# Nanobody edits against a Streptomyces anti-sigma factor antagonist

The target is an anti-sigma factor antagonist from Streptomyces.

Target sequence: MPPPQLNVYRHDRDTRALITLAGEIDLATAPQVSKALAECLPDGIRSIDVDLTAVTFCGASGLNAFLTAFRLVTDAGMTLRLHYPSQTMARVIEITGTGFLLHPVLTGRARSHRVPVAVGGAL

Starting nanobody sequence: QVQLQESGGGLVQPGGSLRLSCAASGFTFSDYFMSWVRQAPGEGREWVSSILWNNGGKYYADSVKGRFTIARDNVKNTLYLLMDSLKSDDTAVYYCARVNFDEEDLLSWGQGTQVTVSS

All structures and outcomes here are predictions from a model, and none has been measured in an experiment.

## Gly56 to Trp and Tyr59 to Lys

What happens when the binder's CDR2 gains a ring at Gly56, which has no steady contact, and loses one at Tyr59, which lies against target Phe70, Phe100, Pro104 and Val105?

The modelled interaction gets much weaker, and the binder has no reliable placement. Charged, flexible lysine is probably a poor substitute for a ring on this hydrophobic patch, though the bulky tryptophan may contribute.

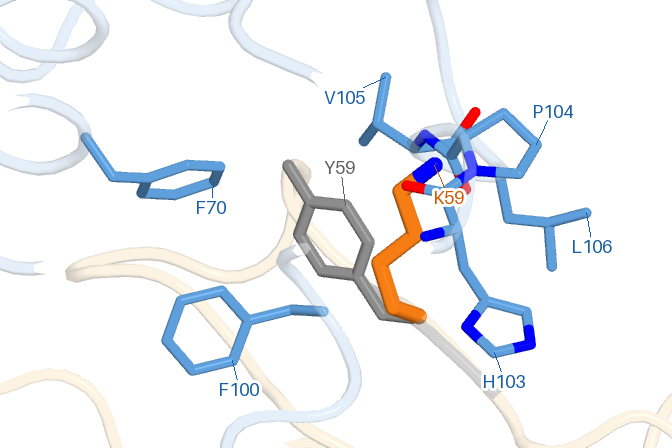
Tyr59 to Lys is overlaid on the parent pose near target Phe70, Phe100, Pro104 and Val105, with the old side chain gray, the new one orange and target residues blue. Dashes in these pictures mark polar contacts in a single prediction; the discussion ignores those that don't recur across predictions.

## Leu52 to Gln and Tyr59 to Asn

Binder Leu52 and Tyr59 both rest on target Phe70, so can polar amides take their places?

This design is expected to be a far weaker binder, and its contacts are uncertain. Both edits remove nonpolar surface, which likely leaves the target's aromatic patch poorly covered.

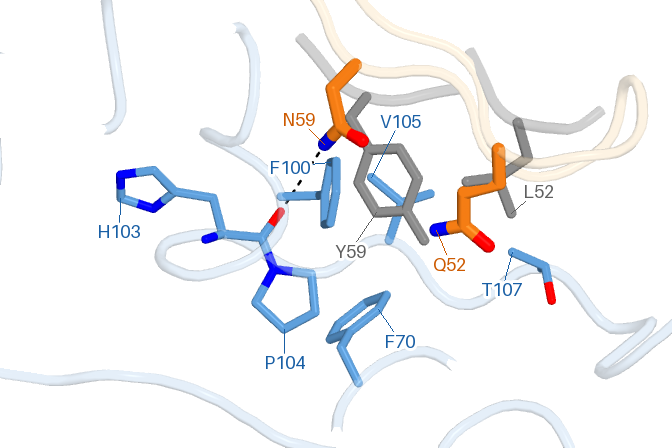
Leu52 to Gln and Tyr59 to Asn appear with target Phe70, Phe100, Pro104 and Val105.

## Asp31 to Thr and Leu107 to Asp

What comes of removing the charge at binder Asp31, which has a backbone hydrogen bond with target Arg71, and adding one at binder Leu107, which touches target Thr96 and Gly97?

The pair is predicted to impair binding severely, leaving no dependable complex. A backbone bond can often survive a side-chain swap, so the cost of burying aspartate at 107 is the likelier cause.

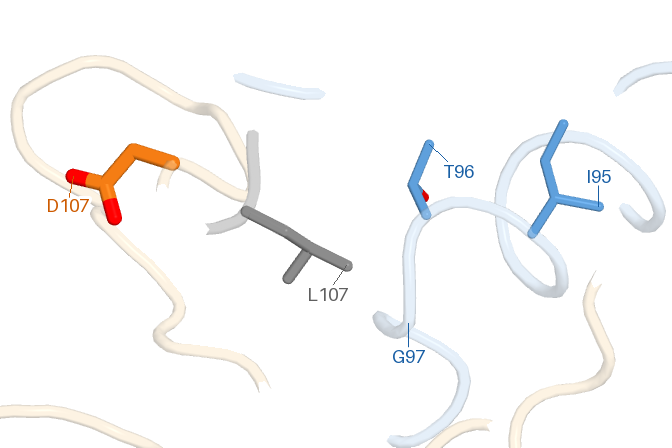
Leu107 to Asp is set on the parent pose beside target Ile95, Thr96 and Gly97.

## Phe33 to Trp and Phe101 to Glu

Phe33 in CDR1 meets target Phe70, Arg71 and Phe100, while Phe101 in CDR3 meets target Leu67 and Arg71. How do a larger ring and an acid fare?

By the model, the design is much less likely to bind, and no clear arrangement emerges. Glutamate could in principle pair with the arginine, but it would cover the leucine poorly, and tryptophan may crowd its site.

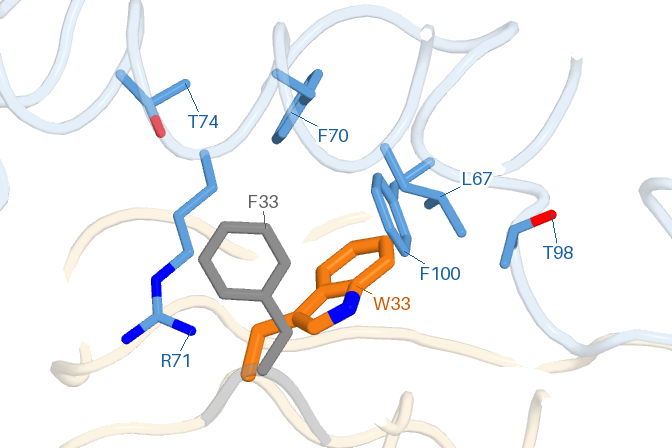
Phe33 to Trp is overlaid on the parent pose among target Phe70, Arg71 and Phe100.

## Trp53 to Tyr and Phe101 to Trp

Can other aromatics replace binder Trp53, which lies along target Arg71, Thr74 and Asp75, and binder Phe101, beside target Leu67 and Arg71?

These edits are expected to hurt greatly, and the model cannot settle on a placement. One ring system shrinks while the other grows, suggesting that shape matters along this target helix, in at least one of the two spots.

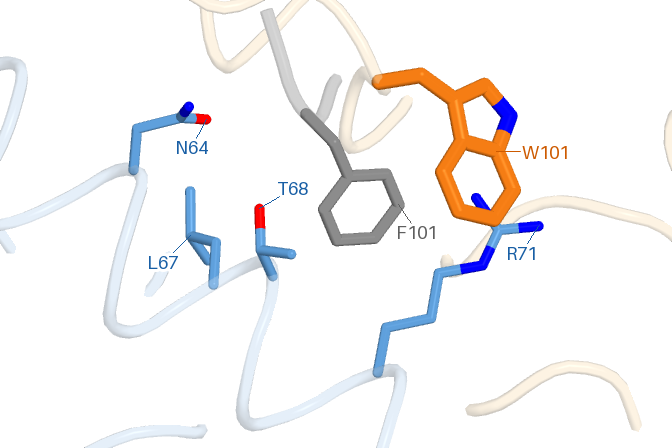
Phe101 to Trp is placed on the parent pose near target Asn64, Leu67, Thr68 and Arg71.

## Phe33 to Asn and Phe101 to Tyr

What if binder Phe33 gives up its ring against target Phe70, Arg71 and Phe100, while binder Phe101 gains a hydroxyl near target Leu67 and Arg71?

The modelled interaction becomes far weaker, with no trustworthy contacts to read. Tyrosine preserves the ring at 101, so the loss of aromatic surface at 33 is the more plausible reason.

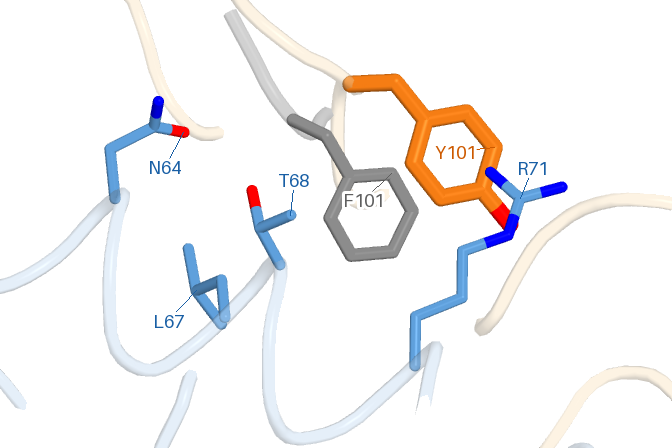
Phe101 to Tyr is laid onto the parent pose beside target Leu67 and Arg71.

## Ser30 to Tyr and Glu103 to Ser

Binder Ser30 makes no lasting contact, and binder Glu103 only grazes target Asn64. What does editing these peripheral positions do?

It is predicted to impair binding sharply, and the binder's position becomes uncertain. The parent's contacts do not explain so large an effect.

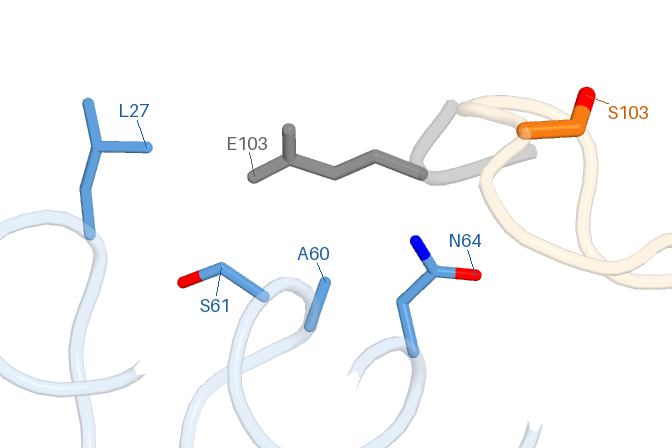
Glu103 to Ser is overlaid on the parent pose near target Ala60, Ser61 and Asn64.

## Trp53 to Arg and Val99 to Ser

How do more polar residues serve in place of binder Trp53, against target Arg71, Thr74 and Asp75, and binder Val99, against target Phe100?

A much weaker binder is expected, without a well-defined complex. The new arginine might be attracted to target Asp75 but repelled by Arg71, and both edits probably sacrifice hydrophobic packing.

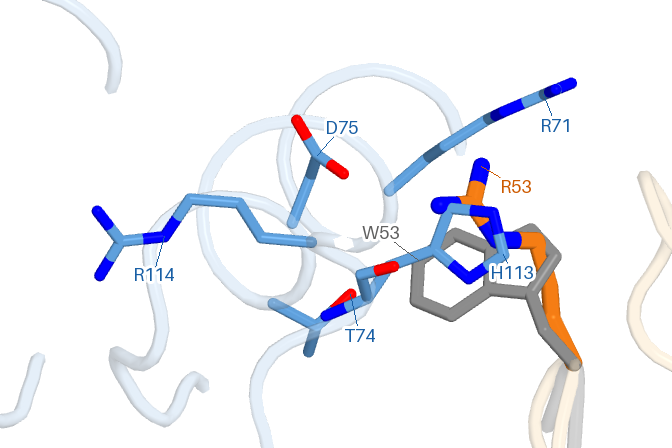
Trp53 to Arg is set on the parent pose with target Arg71, Thr74 and Asp75.

## Ser50 to Gly and Leu52 to His

In CDR2, Ser50 touches target Phe100 and Leu52 touches target Phe70. What follows from removing the first side chain and making the second a polar ring?

The modelled interaction gets stronger, and this design becomes the parent sequence. His52 forms a hydrogen bond to target Thr74, while Gly50 has no steady contact. Target Arg71 loses its bond with binder Asp31 and its packing with binder Phe33. The new hydrogen bond, perhaps with extra room beside target Phe100, may outweigh those losses, but neither edit can be credited alone.

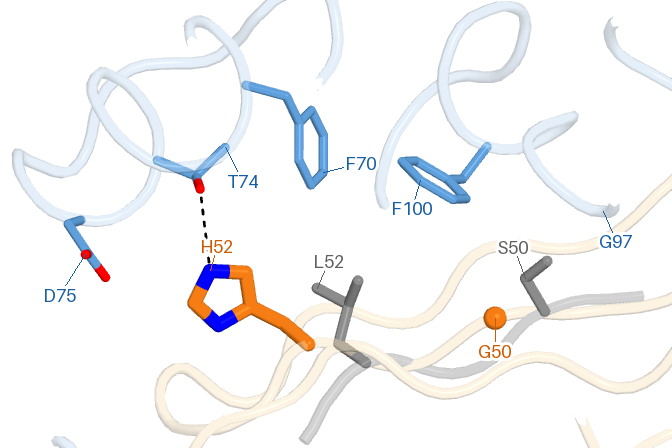
Ser50 to Gly and Leu52 to His appear with target Phe70, Thr74 and Phe100.

## His52 to Phe and Lys58 to Thr

Binder His52 now bonds to target Thr74, and binder Lys58 pairs backbone to backbone with target Leu106. Can a nonpolar ring and a short, branched residue stand in?

The model makes this design far less likely to bind and gives it no reliable position. Phenylalanine cannot supply histidine's hydrogen bond, a likely cost, and threonine may disturb the backbone pairing.

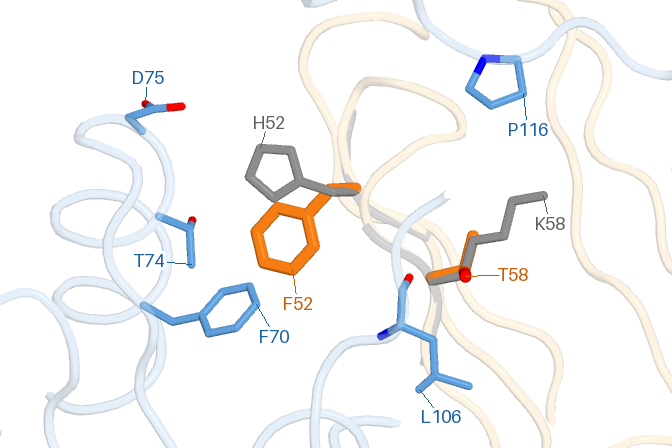
His52 to Phe and Lys58 to Thr are overlaid on the parent pose near target Phe70, Thr74 and Leu106.

## His52 to Leu and Asn55 to Gly

Target Thr74 has a hydrogen bond with binder His52 and a faint contact with binder Asn55. What happens when both binder residues change?

The edits are expected to hurt badly, and the resulting contacts are unclear. Leucine occupies 52 in the starting design, but restoring it forfeits the bond to the threonine, which may matter more if another glycine loosens CDR2.

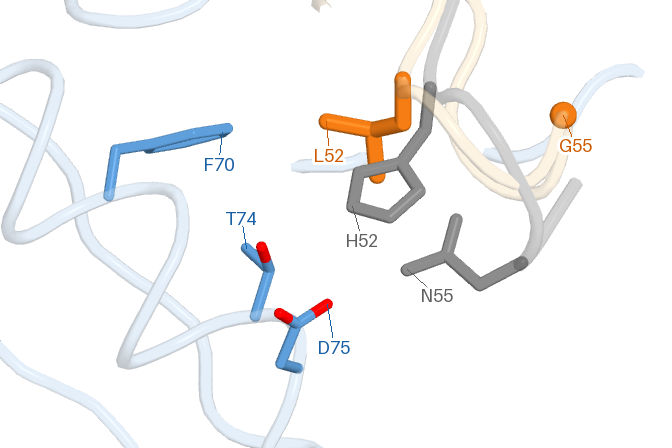
His52 to Leu and Asn55 to Gly are shown with target Phe70, Thr74 and Asp75.

## Gly50 to Ser and Asn55 to Gly

What if binder His52 stays, while Gly50, with no steady contact, returns to serine and Asn55, which brushes target Thr74, becomes glycine?

The modelled interaction is again much weaker. Ser50 regains its contact with target Phe100, Gly55 makes no lasting contact, the binder shifts, and His52 loses its bond to target Thr74. Histidine therefore seems to need its surroundings to position it, although either edit could cause the shift.

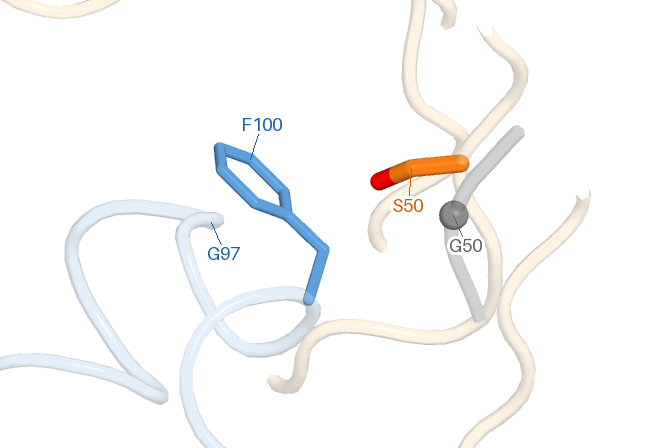
Gly50 to Ser is shown beside target Gly97 and Phe100.

## Leu106 to Ile and Leu107 to Ile

In the binder's CDR3, Leu106 rests on target Leu63 and Thr96, and Leu107 on target Thr96 and Gly97. Does it matter where these side chains branch?

The swap is predicted to impair binding greatly, and no convincing complex forms in the model. Isoleucine is similarly hydrophobic but branches nearer the backbone, which may spoil the fit or alter the loop.

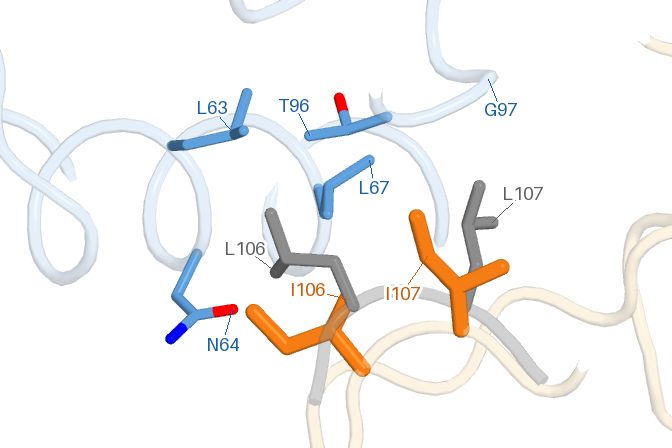
Leu106 to Ile and Leu107 to Ile are laid onto the parent pose near target Leu63, Thr96 and Gly97.

## Asn55 to Val and Leu106 to Asp

How does the binder respond to a nonpolar residue at Asn55, on the edge of target Thr74, and an acid at its own Leu106, against target Leu63 and Thr96?

It is expected to be a far weaker binder, with its placement unresolved. Putting a charge against the target's leucine is probably costly, though the valine may share the blame.

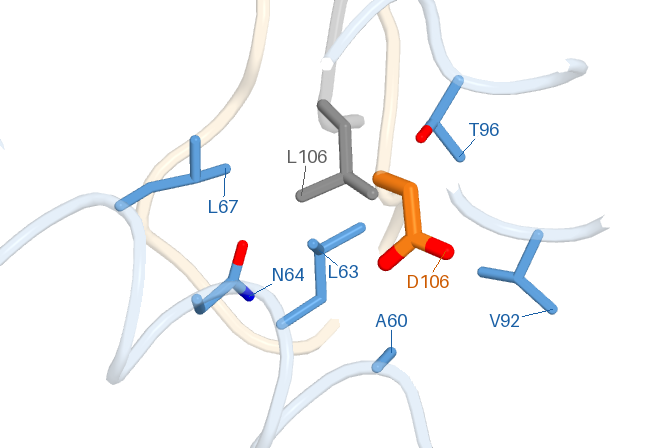
Binder Leu106 to Asp appears among target Leu63, Leu67, Val92 and Thr96.

## Asn54 to Asp and Lys58 to Thr

What is the effect of making CDR2 more negative at Asn54, which has no regular target partner, and Lys58, whose backbone bonds to that of target Leu106?

Binding becomes much less likely by the model, which finds no dependable orientation. The parent's contacts offer no direct explanation, though altered charge or loop shape could be involved.

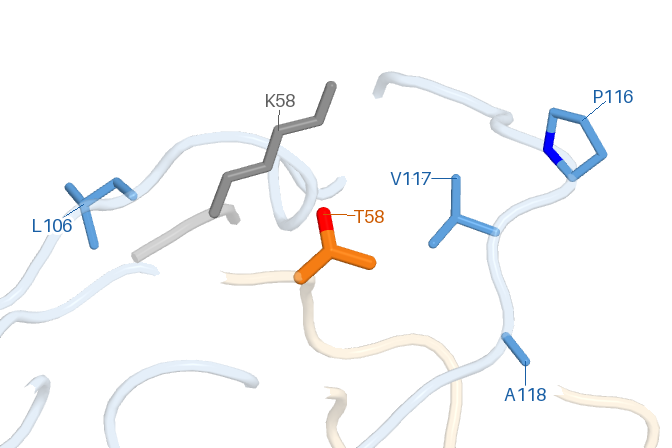
Lys58 to Thr is shown with target Leu106, Pro116, Val117 and Ala118.

## Asn54 to Asp and Phe101 to Met

What if the same edit at binder Asn54, which lacks a steady contact, accompanies a flexible replacement for binder Phe101, against target Leu67 and Arg71?

This pair is expected to hurt considerably and leaves the interface undefined. Methionine may lack the flat face that suits this site, but Asp54 is common to this design and the previous one and could itself be harmful.

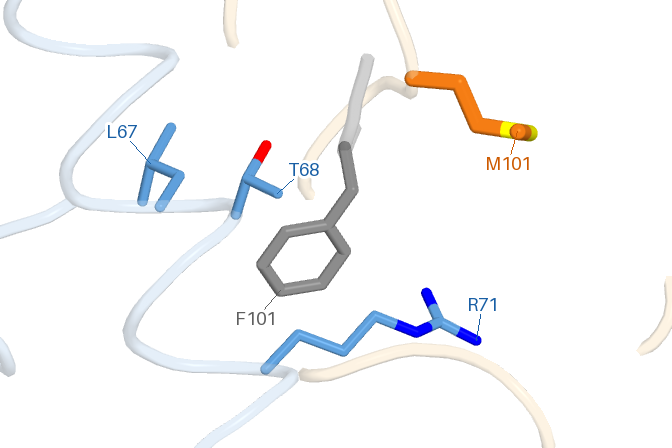
Phe101 to Met is placed on the parent pose beside target Leu67, Thr68 and Arg71.

## Phe101 to Tyr and Leu107 to Asn

Binder Phe101 lies against target Leu67 and Arg71, and binder Leu107 against target Thr96 and Gly97. What do uncharged polar groups bring to these positions?

They are predicted to improve binding greatly, and both edits join the parent sequence. Tyr101 keeps the ring's contacts, while Asn107 forms a hydrogen bond to the backbone of target Thr96. A neutral amide plausibly satisfies that backbone as leucine and isoleucine cannot, without aspartate's charge. The tyrosine may also help, since the two edits arrive together.

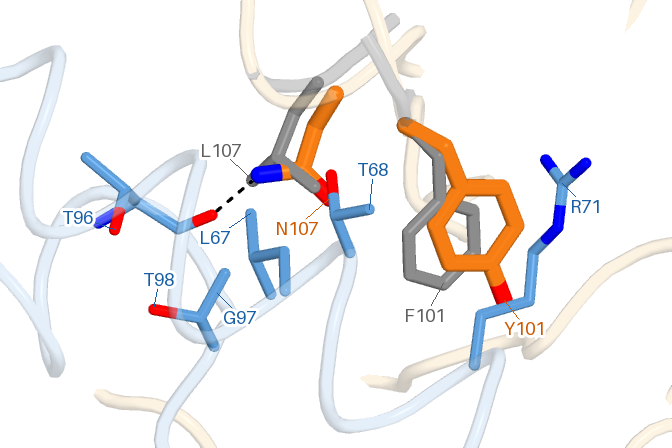
Phe101 to Tyr and Leu107 to Asn appear with target Leu67, Arg71, Thr96 and Gly97.

## Phe33 to Asn and Asn107 to Leu

What results when binder Phe33, on target Phe70 and Phe100, becomes an amide, and binder Asn107, bonded to the backbone of target Thr96, returns to leucine?

The modelled interaction gets far weaker, with no secure placement, so the parent sequence stays. Losing both aromatic packing and a hydrogen bond is the likely reason, in line with the earlier design that combines Asn33, Tyr101 and Leu107.

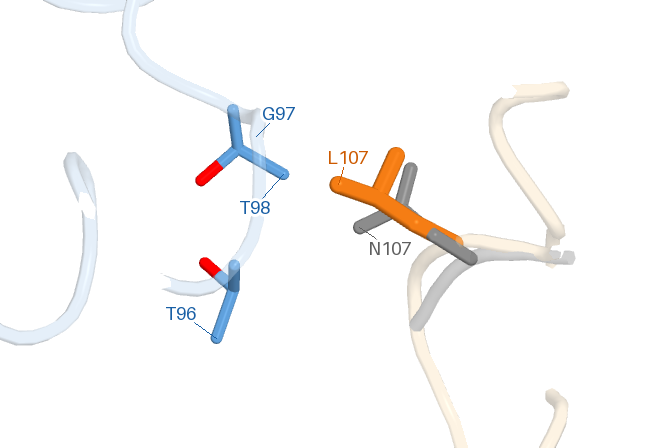
Asn107 to Leu is overlaid on the parent pose near target Thr96, Gly97 and Thr98.

## Ser50 to Gly, Leu52 to His, Phe101 to Tyr and Leu107 to Asn

The best design of the series carries these four edits and is expected to be a much stronger binder than the starting nanobody. Its interface is modelled with confidence.

Final sequence: QVQLQESGGGLVQPGGSLRLSCAASGFTFSDYFMSWVRQAPGEGREWVSGIHWNNGGKYYADSVKGRFTIARDNVKNTLYLLMDSLKSDDTAVYYCARVNYDEEDLNSWGQGTQVTVSS

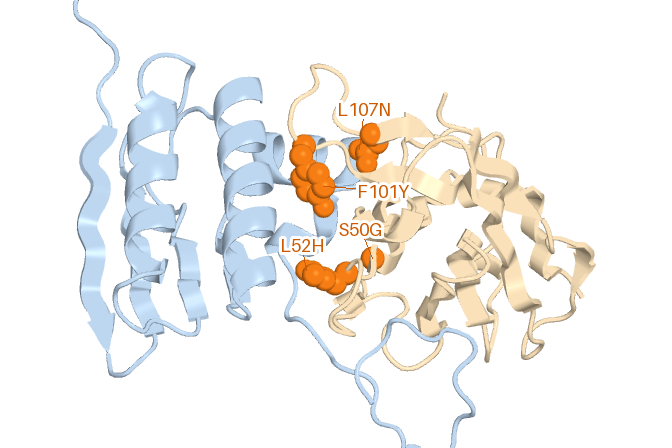
The whole final complex shows the target in pale blue, the binder in pale orange and the side chains that differ from the start as orange spheres.

## What does this target want from a binder?

The predictions favor hydrophobic cover for target Phe70 and Phe100. Binder Phe33 and Tyr59 meet both rings, and Trp47 and Val99 add to the packing on Phe100. Along the neighboring helical surface, they favor tyrosine at binder position 101 against target Leu67 and Arg71, tryptophan at 53 against target Arg71 and Asp75, and leucine at 106 against target Leu63.

Around that core, they favor well-placed hydrogen bonds: histidine at binder position 52, accompanied by glycine at 50, reaches target Thr74, and asparagine at 107 reaches the backbone of target Thr96. Bonds involving backbone atoms also link binder Ser35, Arg45, Trp47, Lys58 and Tyr60 to target Gly97, Arg91, Glu94, Leu106 and His103, respectively.

The predictions disfavor designs that remove the rings at binder positions 33, 53 or 59, put acids at 101, 106 or 107, or replace His52 with a nonpolar residue. Even conservative swaps and edits at the rim can carry a large predicted cost. Because every design changes two residues at once, these preferences are firmer for the combinations than for any single position.